The target is a HotDog ACOT-type domain-containing protein from Bifidobacterium.

Target sequence: MTESIYKVHIGDFFVEPRMLNHLRITHGGAMIRECDSALGLLAEKYVNGRVLTVSIRDFSFKQRTHVGDRIDFEVTMIATSTHTMTFYVNVLMLGFGRQPVTVGEGVFVFIAVDENFNPSPVPALEVHSSDQEKFIRAVRKRYGLSLDDVAAA

Starting minibinder sequence: DEALRAAARQVLREYYEASIRRPGFLASLTPEEQEAVALLVEALEPDSPISPEEVRENVERARAAFDRALQ

Here is the predicted structure of the unmutated complex.
């Protein structure tokens, strides 16, 4: 029995001055580093073990962010293999009393390894609702990933 | 074969250690360099179809990427 990760919120933080580029907007690399760190902890918890980031695909920003903007990472596990986990990340800017706005998105792939860096088991993705299934199918289609084995359990 | 698998594991160990010292280290690599790391991960899977020649090439590519990124 495994826990499903569907629109889980991680990494709620404020943009800091050290994250800016020379134009005083958030550096894309700094955002990716924050996301990778927060996702790594989530992935370690999911497998109860060591993980490595092995791919960051198509991480893009739709809007600029600045110091003081409140950022949240909304993540969904969209695929697993015997030893890997694939996450979709929706980068949200949170407004006081406003609807969250998507400012970026991307896909991260992690592998589980043991202390000798051999691949180790990953609990299989479980889909528990039609909303989750539809979301995963839409994201996989957008990123050109296989639609096999998405159906709700 | 076993020597190449050991080399691939050593590359992943080096990557892990770099990632601890530099959070987001993988993001500092080019897409091509990231693919080299991902291929080595796949090569360690049981019954991997990845050829020894491909493994060797990507061990070299990953090591060069790490040398550049850690300078």
């Amino acid at each position: 029995m495994t826990e499903s990760i569907y629109k889980v919120h991680i990494g709620d933080f404020f943009v800091e001055p050290r994250m800016l580029n020379h134009l005083r907007i958030t550096h894309g690399g700094a955002m990716i580093r924050e996301c990778d760190s927060a996702l790594g902890l989530l992935a370690e918890k999911y497998v109860n073990g060591r993980v490595l980031t092995v791919s960051i695909r198509d991480f893009s920003f739709k809007q600029r962010t600045h110091v003081g903007d409140r950022i949240d990472f909304e993540v969904t596990m969209i695929a697993t293999s015997t030893h890997t986990m694939t996450f979709y990340v929706n980068v949200l800017m949170l407004g006081f009393g406003r609807q969250p706005v998507t400012v970026g998105e991307g896909v991260f792939v992690f592998i589980a390894v043991d202390e000798n860096f051999n691949p180790s088991p990953v609990p299989a993705l479980e889909v528990h609702s039609s909303d989750q299934e539809k979301f995963i199918r839409a994201v996989r289609k957008r990123y050109g990933l296989s639609l096999d084995d998405v159906a709700a359990a | 074969d076993e020597a190449l698998r050991a080399a691939a594991r050593q590359v992943l160990r080096e990557y892990y250690e770099a990632s601890i010292r530099r959070p987001g280290f993988l993001a500092s690599l080019t897409p091509e360099e990231q693919e080299a790391v991902a291929l080595l991960v796949e090569a360690l899977e049981p019954d991997s179809p990845i050829s020894p020649e491909e493994v060797r090439e990507n061990v070299e590519r990953a090591r060069a990427a790490f040398d550049r990124a850690l300078q």

All structures and binding effects here are model predictions, so experiments might show something different.

Q: True or false: compared with the starting design, the current lead, the binder swap Y16F changes predicted binding very little.

A: False; predicted binding deteriorates. Tyr16, in the binder's first helix, rests against target Arg50, Leu52 and Phe117. Phenylalanine keeps the ring, yet the mutant cannot be placed reliably on the target. The missing hydroxyl seems to matter, though the contacts do not show why.

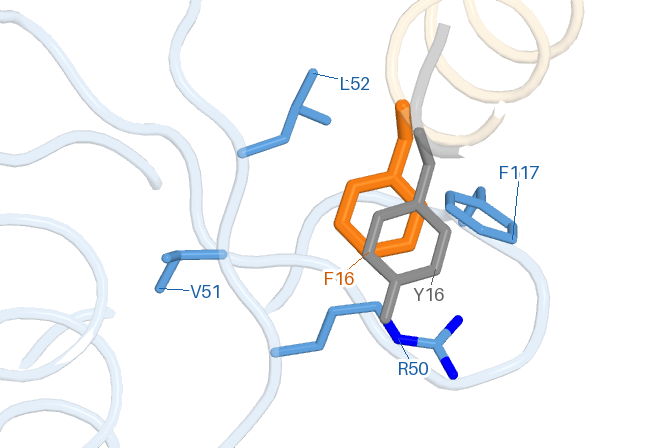
Y16F beside target Arg50, Leu52 and Phe117, with the old side chain gray, the new one orange and target residues blue. In every panel, a dashed line is a polar contact in that particular model; the description keeps to bonds found in a majority of the models.

Q: True or false: the R9T mutant is expected to outperform the current lead in binding the target.

A: False, it is expected to underperform. Arg9, also in the first helix, lies against target Phe117. With threonine the binding arrangement becomes uncertain, perhaps because a short, branched side chain lacks arginine's reach and suits a helix less well.

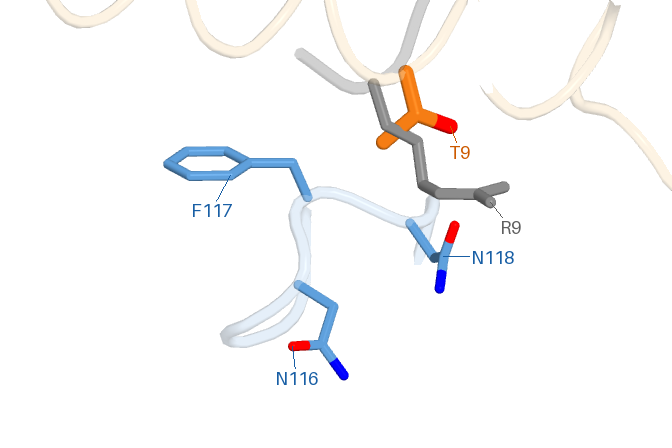
R9T near target Asn116, Phe117 and Asn118.

Q: Classify the R9N, Q34F, A38M mutant as predicted to enhance, reduce or preserve affinity.

A: Predicted to reduce it. In the lead, Arg9 meets target Phe117, while in the second helix Gln34 hydrogen-bonds to the backbone of target Ile56 and Ala38 grazes target Val54. The mutant has no dependable placement, and no single swap can be blamed.

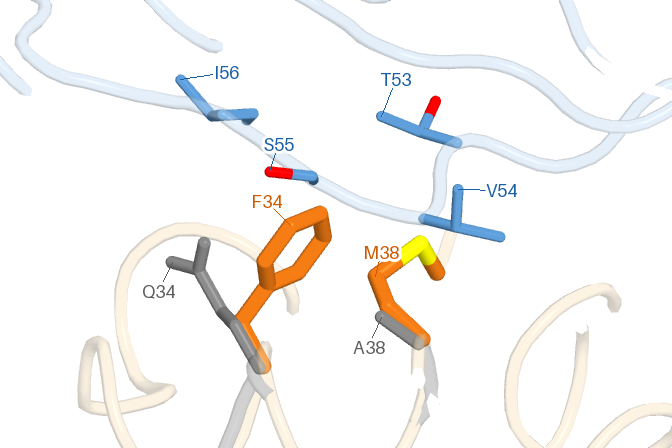
Q34F and A38M, overlaid on the earlier design's pose, with target Thr53 through Ile56.

Q: Does the R9A, E45D mutant show enhanced predicted affinity over the current lead?

A: No, diminished. Alanine removes most of the side chain that meets target Phe117. Aspartate shortens the binder's loop residue Glu45, which touches and hydrogen-bonds to target His83. Either loss of reach could matter, but the new contacts are uncertain.

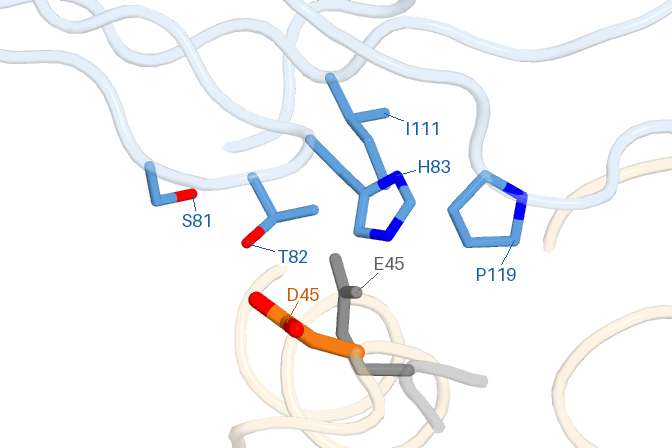
E45D near target His83, Ile111 and Pro119.

Q: True or false: compared with the current lead, combining R9N, L12M and L26P changes modelled binding very little.

A: False; modelled binding deteriorates. Binder Arg9 and Leu12 both contact target Phe117, and Leu26, in a binder loop, lies along the target strand from Thr53 to Ser55. Proline could distort that loop, but the mutant's position is unclear and the swaps cannot be separated.

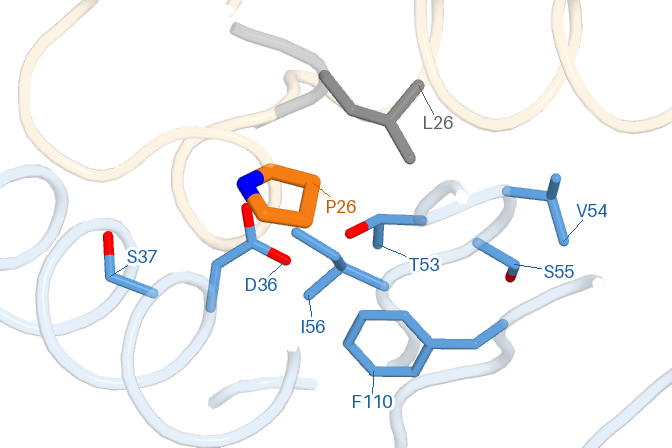
L26P, overlaid on the earlier design's pose, with target Asp36 and Thr53 through Ile56.

Q: True or false: the L12A mutant is predicted to bind better than the current lead.

A: False, it is predicted to bind worse. Leu12 offers target Phe117 a hydrophobic surface on the first helix. Alanine is probably too small to cover that ring, and no convincing complex emerges. The starting design remains the lead.

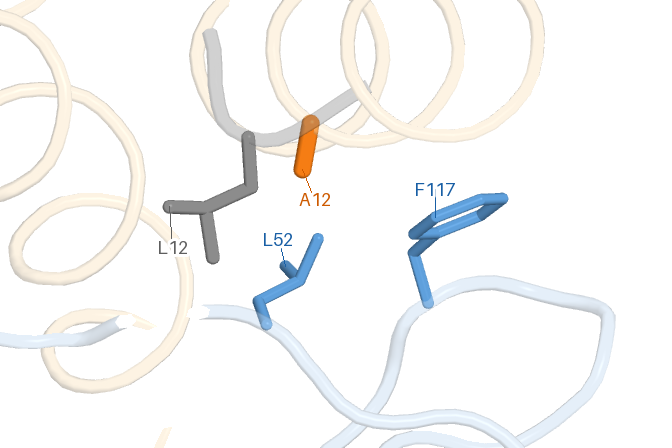
L12A near target Leu52 and Phe117.

Q: Classify Q34F alone as affinity-enhancing, affinity-reducing or neutral in the predictions.

A: Affinity-enhancing, by a large predicted margin. Gln34's hydrogen bond to the target Ile56 backbone gives way to a ring lying across target Thr53, Val54, Ser55 and Ile56. Broad coverage apparently suits this strand better than the polar link. Elsewhere, binder Pro23 gains contact with target Arg33 and binder Leu26 with target Asp36, while Arg9 leaves target Phe117. This mutant becomes the current lead.

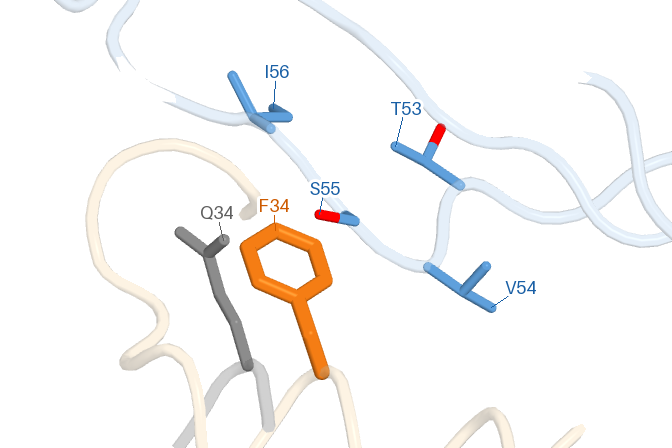
Q34F beside target Thr53, Val54, Ser55 and Ile56.

Q: Does the V41T mutant show enhanced computed affinity over the current lead?

A: No, diminished. Val41, in the second helix, nestles against target Ile111, Val113 and Pro119. Threonine loses Val113, although binder Glu42 gains contact with Ile111. The two side chains are similar in shape, so the likely cost is placing a hydroxyl in a nonpolar patch.

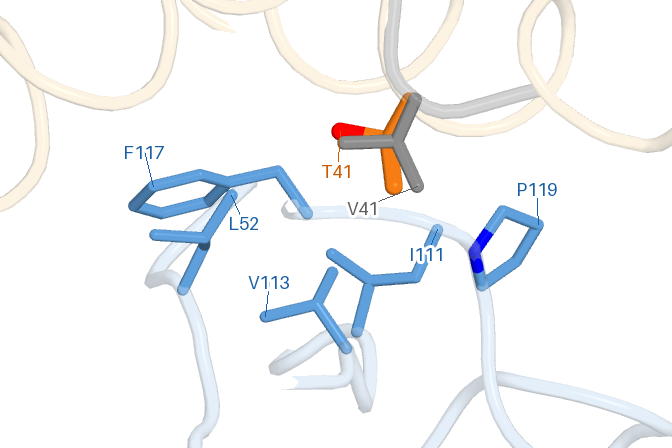
V41T near target Ile111, Val113 and Pro119.

Q: True or false: compared with the current lead, Y15A changes predicted binding very little.

A: False; predicted binding deteriorates sharply. From the first helix, Tyr15 presses on target Leu52 and hydrogen-bonds to the backbone of target Thr53. Alanine has neither ring nor hydroxyl, which plausibly explains why the mutant finds no reliable fit.

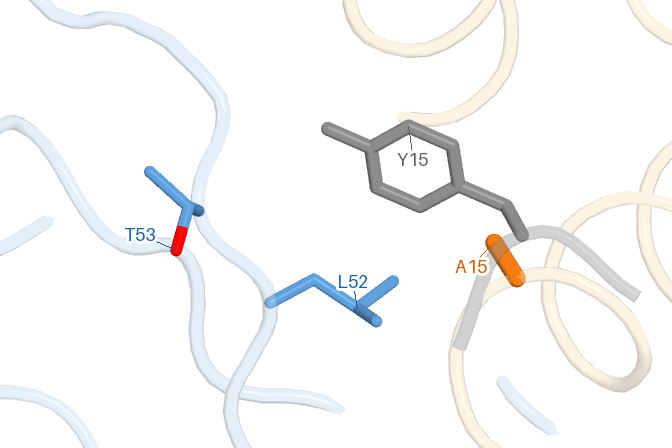
Y15A beside target Leu52 and Thr53.

Q: True or false: the P23Q, A27N, L44W mutant would outperform the current lead in modelled binding.

A: False, it would fall far short. In the lead's loop, Pro23 contacts target Arg33 and Ala27 skims target Gly29 and Ile32. Leu44, in the second helix, meets target Phe117. Tryptophan might crowd that spot, but with three swaps and no trustworthy complex, the cause stays open.

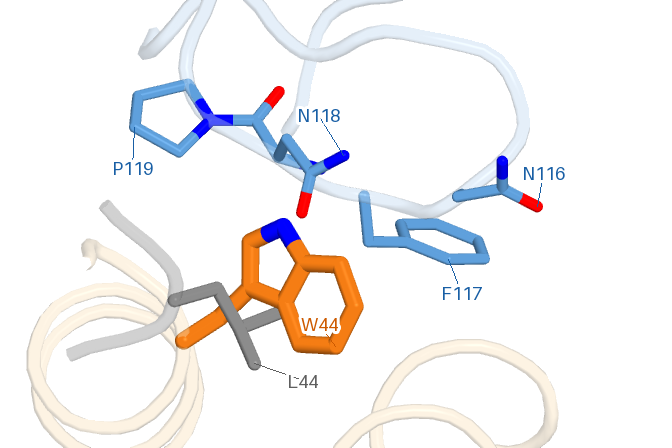
L44W, overlaid on the earlier design's pose, with target Asn116 through Pro119.

Q: Classify the L12F, Y16Q, E42Q mutant as predicted to enhance, reduce or preserve affinity.

A: Predicted to reduce it greatly. Binder Leu12 and Tyr16 both touch target Phe117, with Tyr16 also covering target Arg50 and Leu52. Glu42, in the second helix, only brushes target His83 and Ile111. Adding bulk at 12 while removing the ring at 16 may spoil the packing, though the mutant's contacts are unresolved.

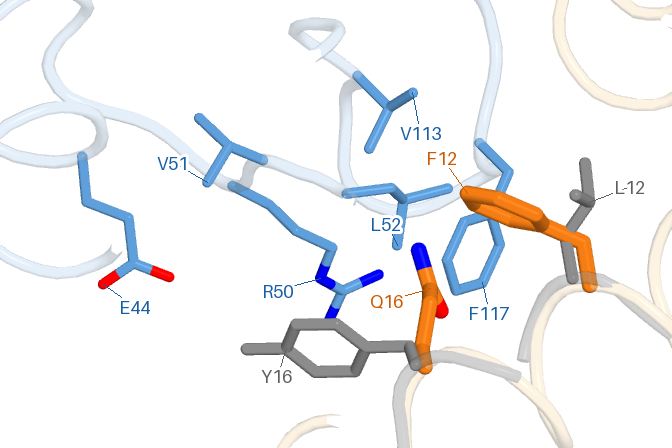
Y16Q and L12F, overlaid on the earlier design's pose, with target Arg50, Leu52 and Phe117.

Q: Does the R13Q, F34L, L44I mutant show enhanced predicted affinity over the current lead?

A: No, greatly diminished. Gln13, in the first helix, removes a positive charge near target Arg50, and both it and binder Ile44 retain contact with target Phe117. However, Leu34 keeps target Val54 and Ser55 while losing Thr53 and Ile56, and binder Arg9 loses a hydrogen bond to target Asn118. These losses may outweigh any relief of repulsion.

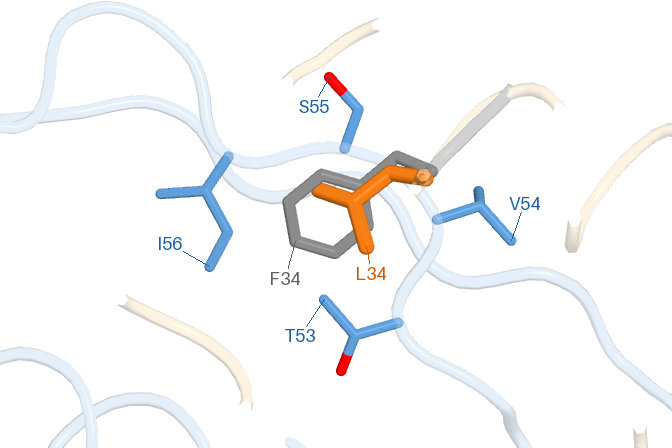
F34L beside target Thr53 through Ile56.

Q: True or false: compared with the current lead, combining F34M, L44I and E45D changes computed binding very little.

A: False; computed binding deteriorates steeply. Like leucine, Met34 reaches only target Val54 and Ser55. Binder residue 44 shifts from target Phe117 to Pro119, which residue 45 no longer holds. Binder Val41 loses target Val113 and Pro119, although binder Ala27 settles against target Gly29 and Ile32. The missing ring is again a suspect, but both mutants also carry L44I.

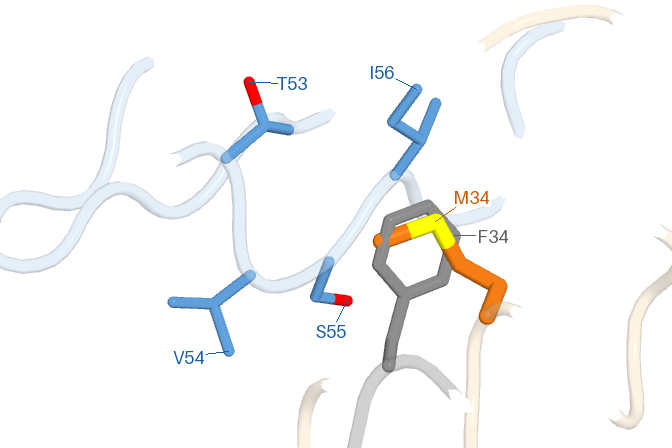
F34M beside target Thr53 through Ile56.

Q: True or false: the R9Y mutant is expected to outperform the current lead in binding the target.

A: False, it is expected to underperform badly. In this lead, Arg9 hydrogen-bonds to target Asn118 and the backbone of target Asn116. Tyrosine instead leans on target Asn116 and Phe117. This loop seems to reward arginine's long, flexible hydrogen-bond donor more than aromatic packing.

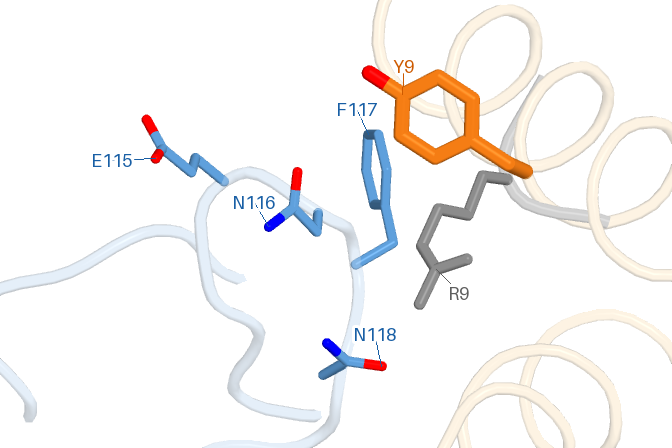
R9Y near target Asn116, Phe117 and Asn118.

Q: Classify the R21N, P23E, A38R mutant as affinity-enhancing, affinity-reducing or neutral in the predictions.

A: Predicted to be affinity-enhancing. Arg21, in the first helix, has no lasting target contact, whereas Asn21 lightly touches target Arg33. Glu23 keeps proline's contact with Arg33, and the backbone of binder Ile20 gains a hydrogen bond to it. Arg38, like alanine, rests on target Val54. A more negative binder surface may suit the positive Arg33, though no swap is tested alone. All three enter the current lead.

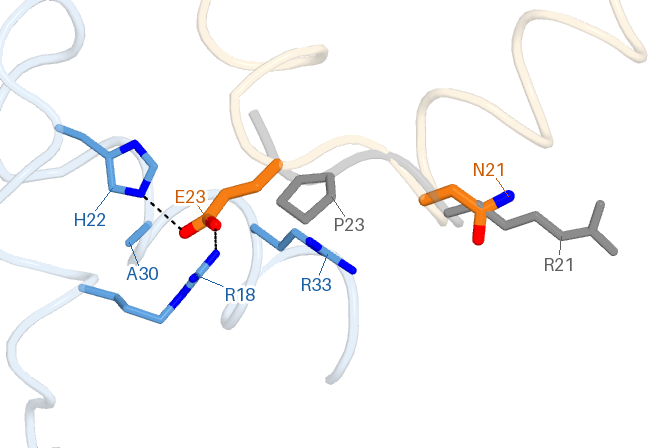
P23E and R21N near target Arg18, His22, Ala30 and Arg33.

Q: Does the A18M, I20H mutant show enhanced predicted affinity over the current lead?

A: Yes, enhanced. Both swaps lie in the first helix. Residue 18 has no persistent target contact before or after, and His20 keeps the backbone hydrogen bond to target Arg33. Binder Glu45 loses its hydrogen bond to target His83. The contacts do not explain the gain. Both swaps carry forward.

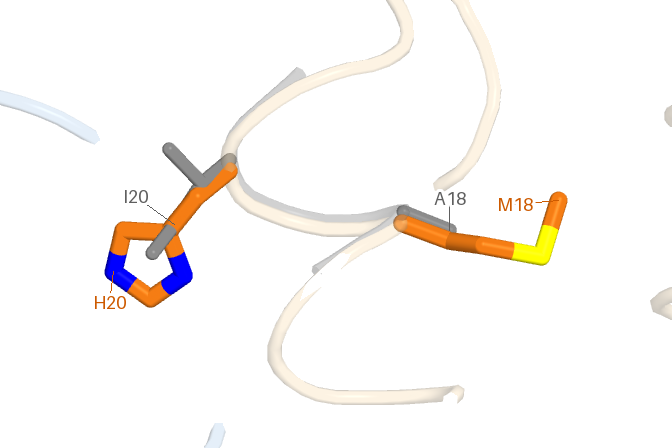
I20H and A18M, with no target residue close enough to draw.

The best design overall carries A18M, I20H, R21N, P23E, Q34F and A38R. It is predicted to bind far better than the start, with a confidently modelled interface.

Final sequence: DEALRAAARQVLREYYEMSHNREGFLASLTPEEFEAVRLLVEALEPDSPISPEEVRENVERARAAFDRALQ

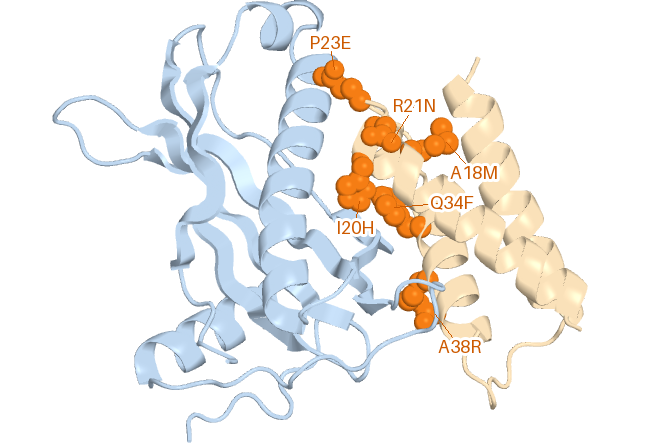
The final complex, with the target pale blue, the binder pale orange and side chains that differ from the start as orange spheres.

The predictions favor a binder that covers the target strand from Arg50 to Ile56 with aromatic rings: phenylalanine at binder position 34, the clearest single gain, and tyrosines at 15 and 16. They also favor leucine at 12 against target Phe117, nonpolar valine at 41 against target Ile111, Val113 and Pro119, and arginine at 9 for hydrogen bonds to target Asn116 and Asn118.

Support is less direct for keeping binder Leu26, Leu44 and Glu45, and for adopting Met18, His20, Asn21, Glu23 and Arg38, since these positions change only in combination. The predictions disfavor trimming 12 or 15 to alanine, removing the hydroxyl at 16, adding one at 41, or replacing Arg9 with threonine or tyrosine. Combinations that give up the ring at 34 also fare poorly.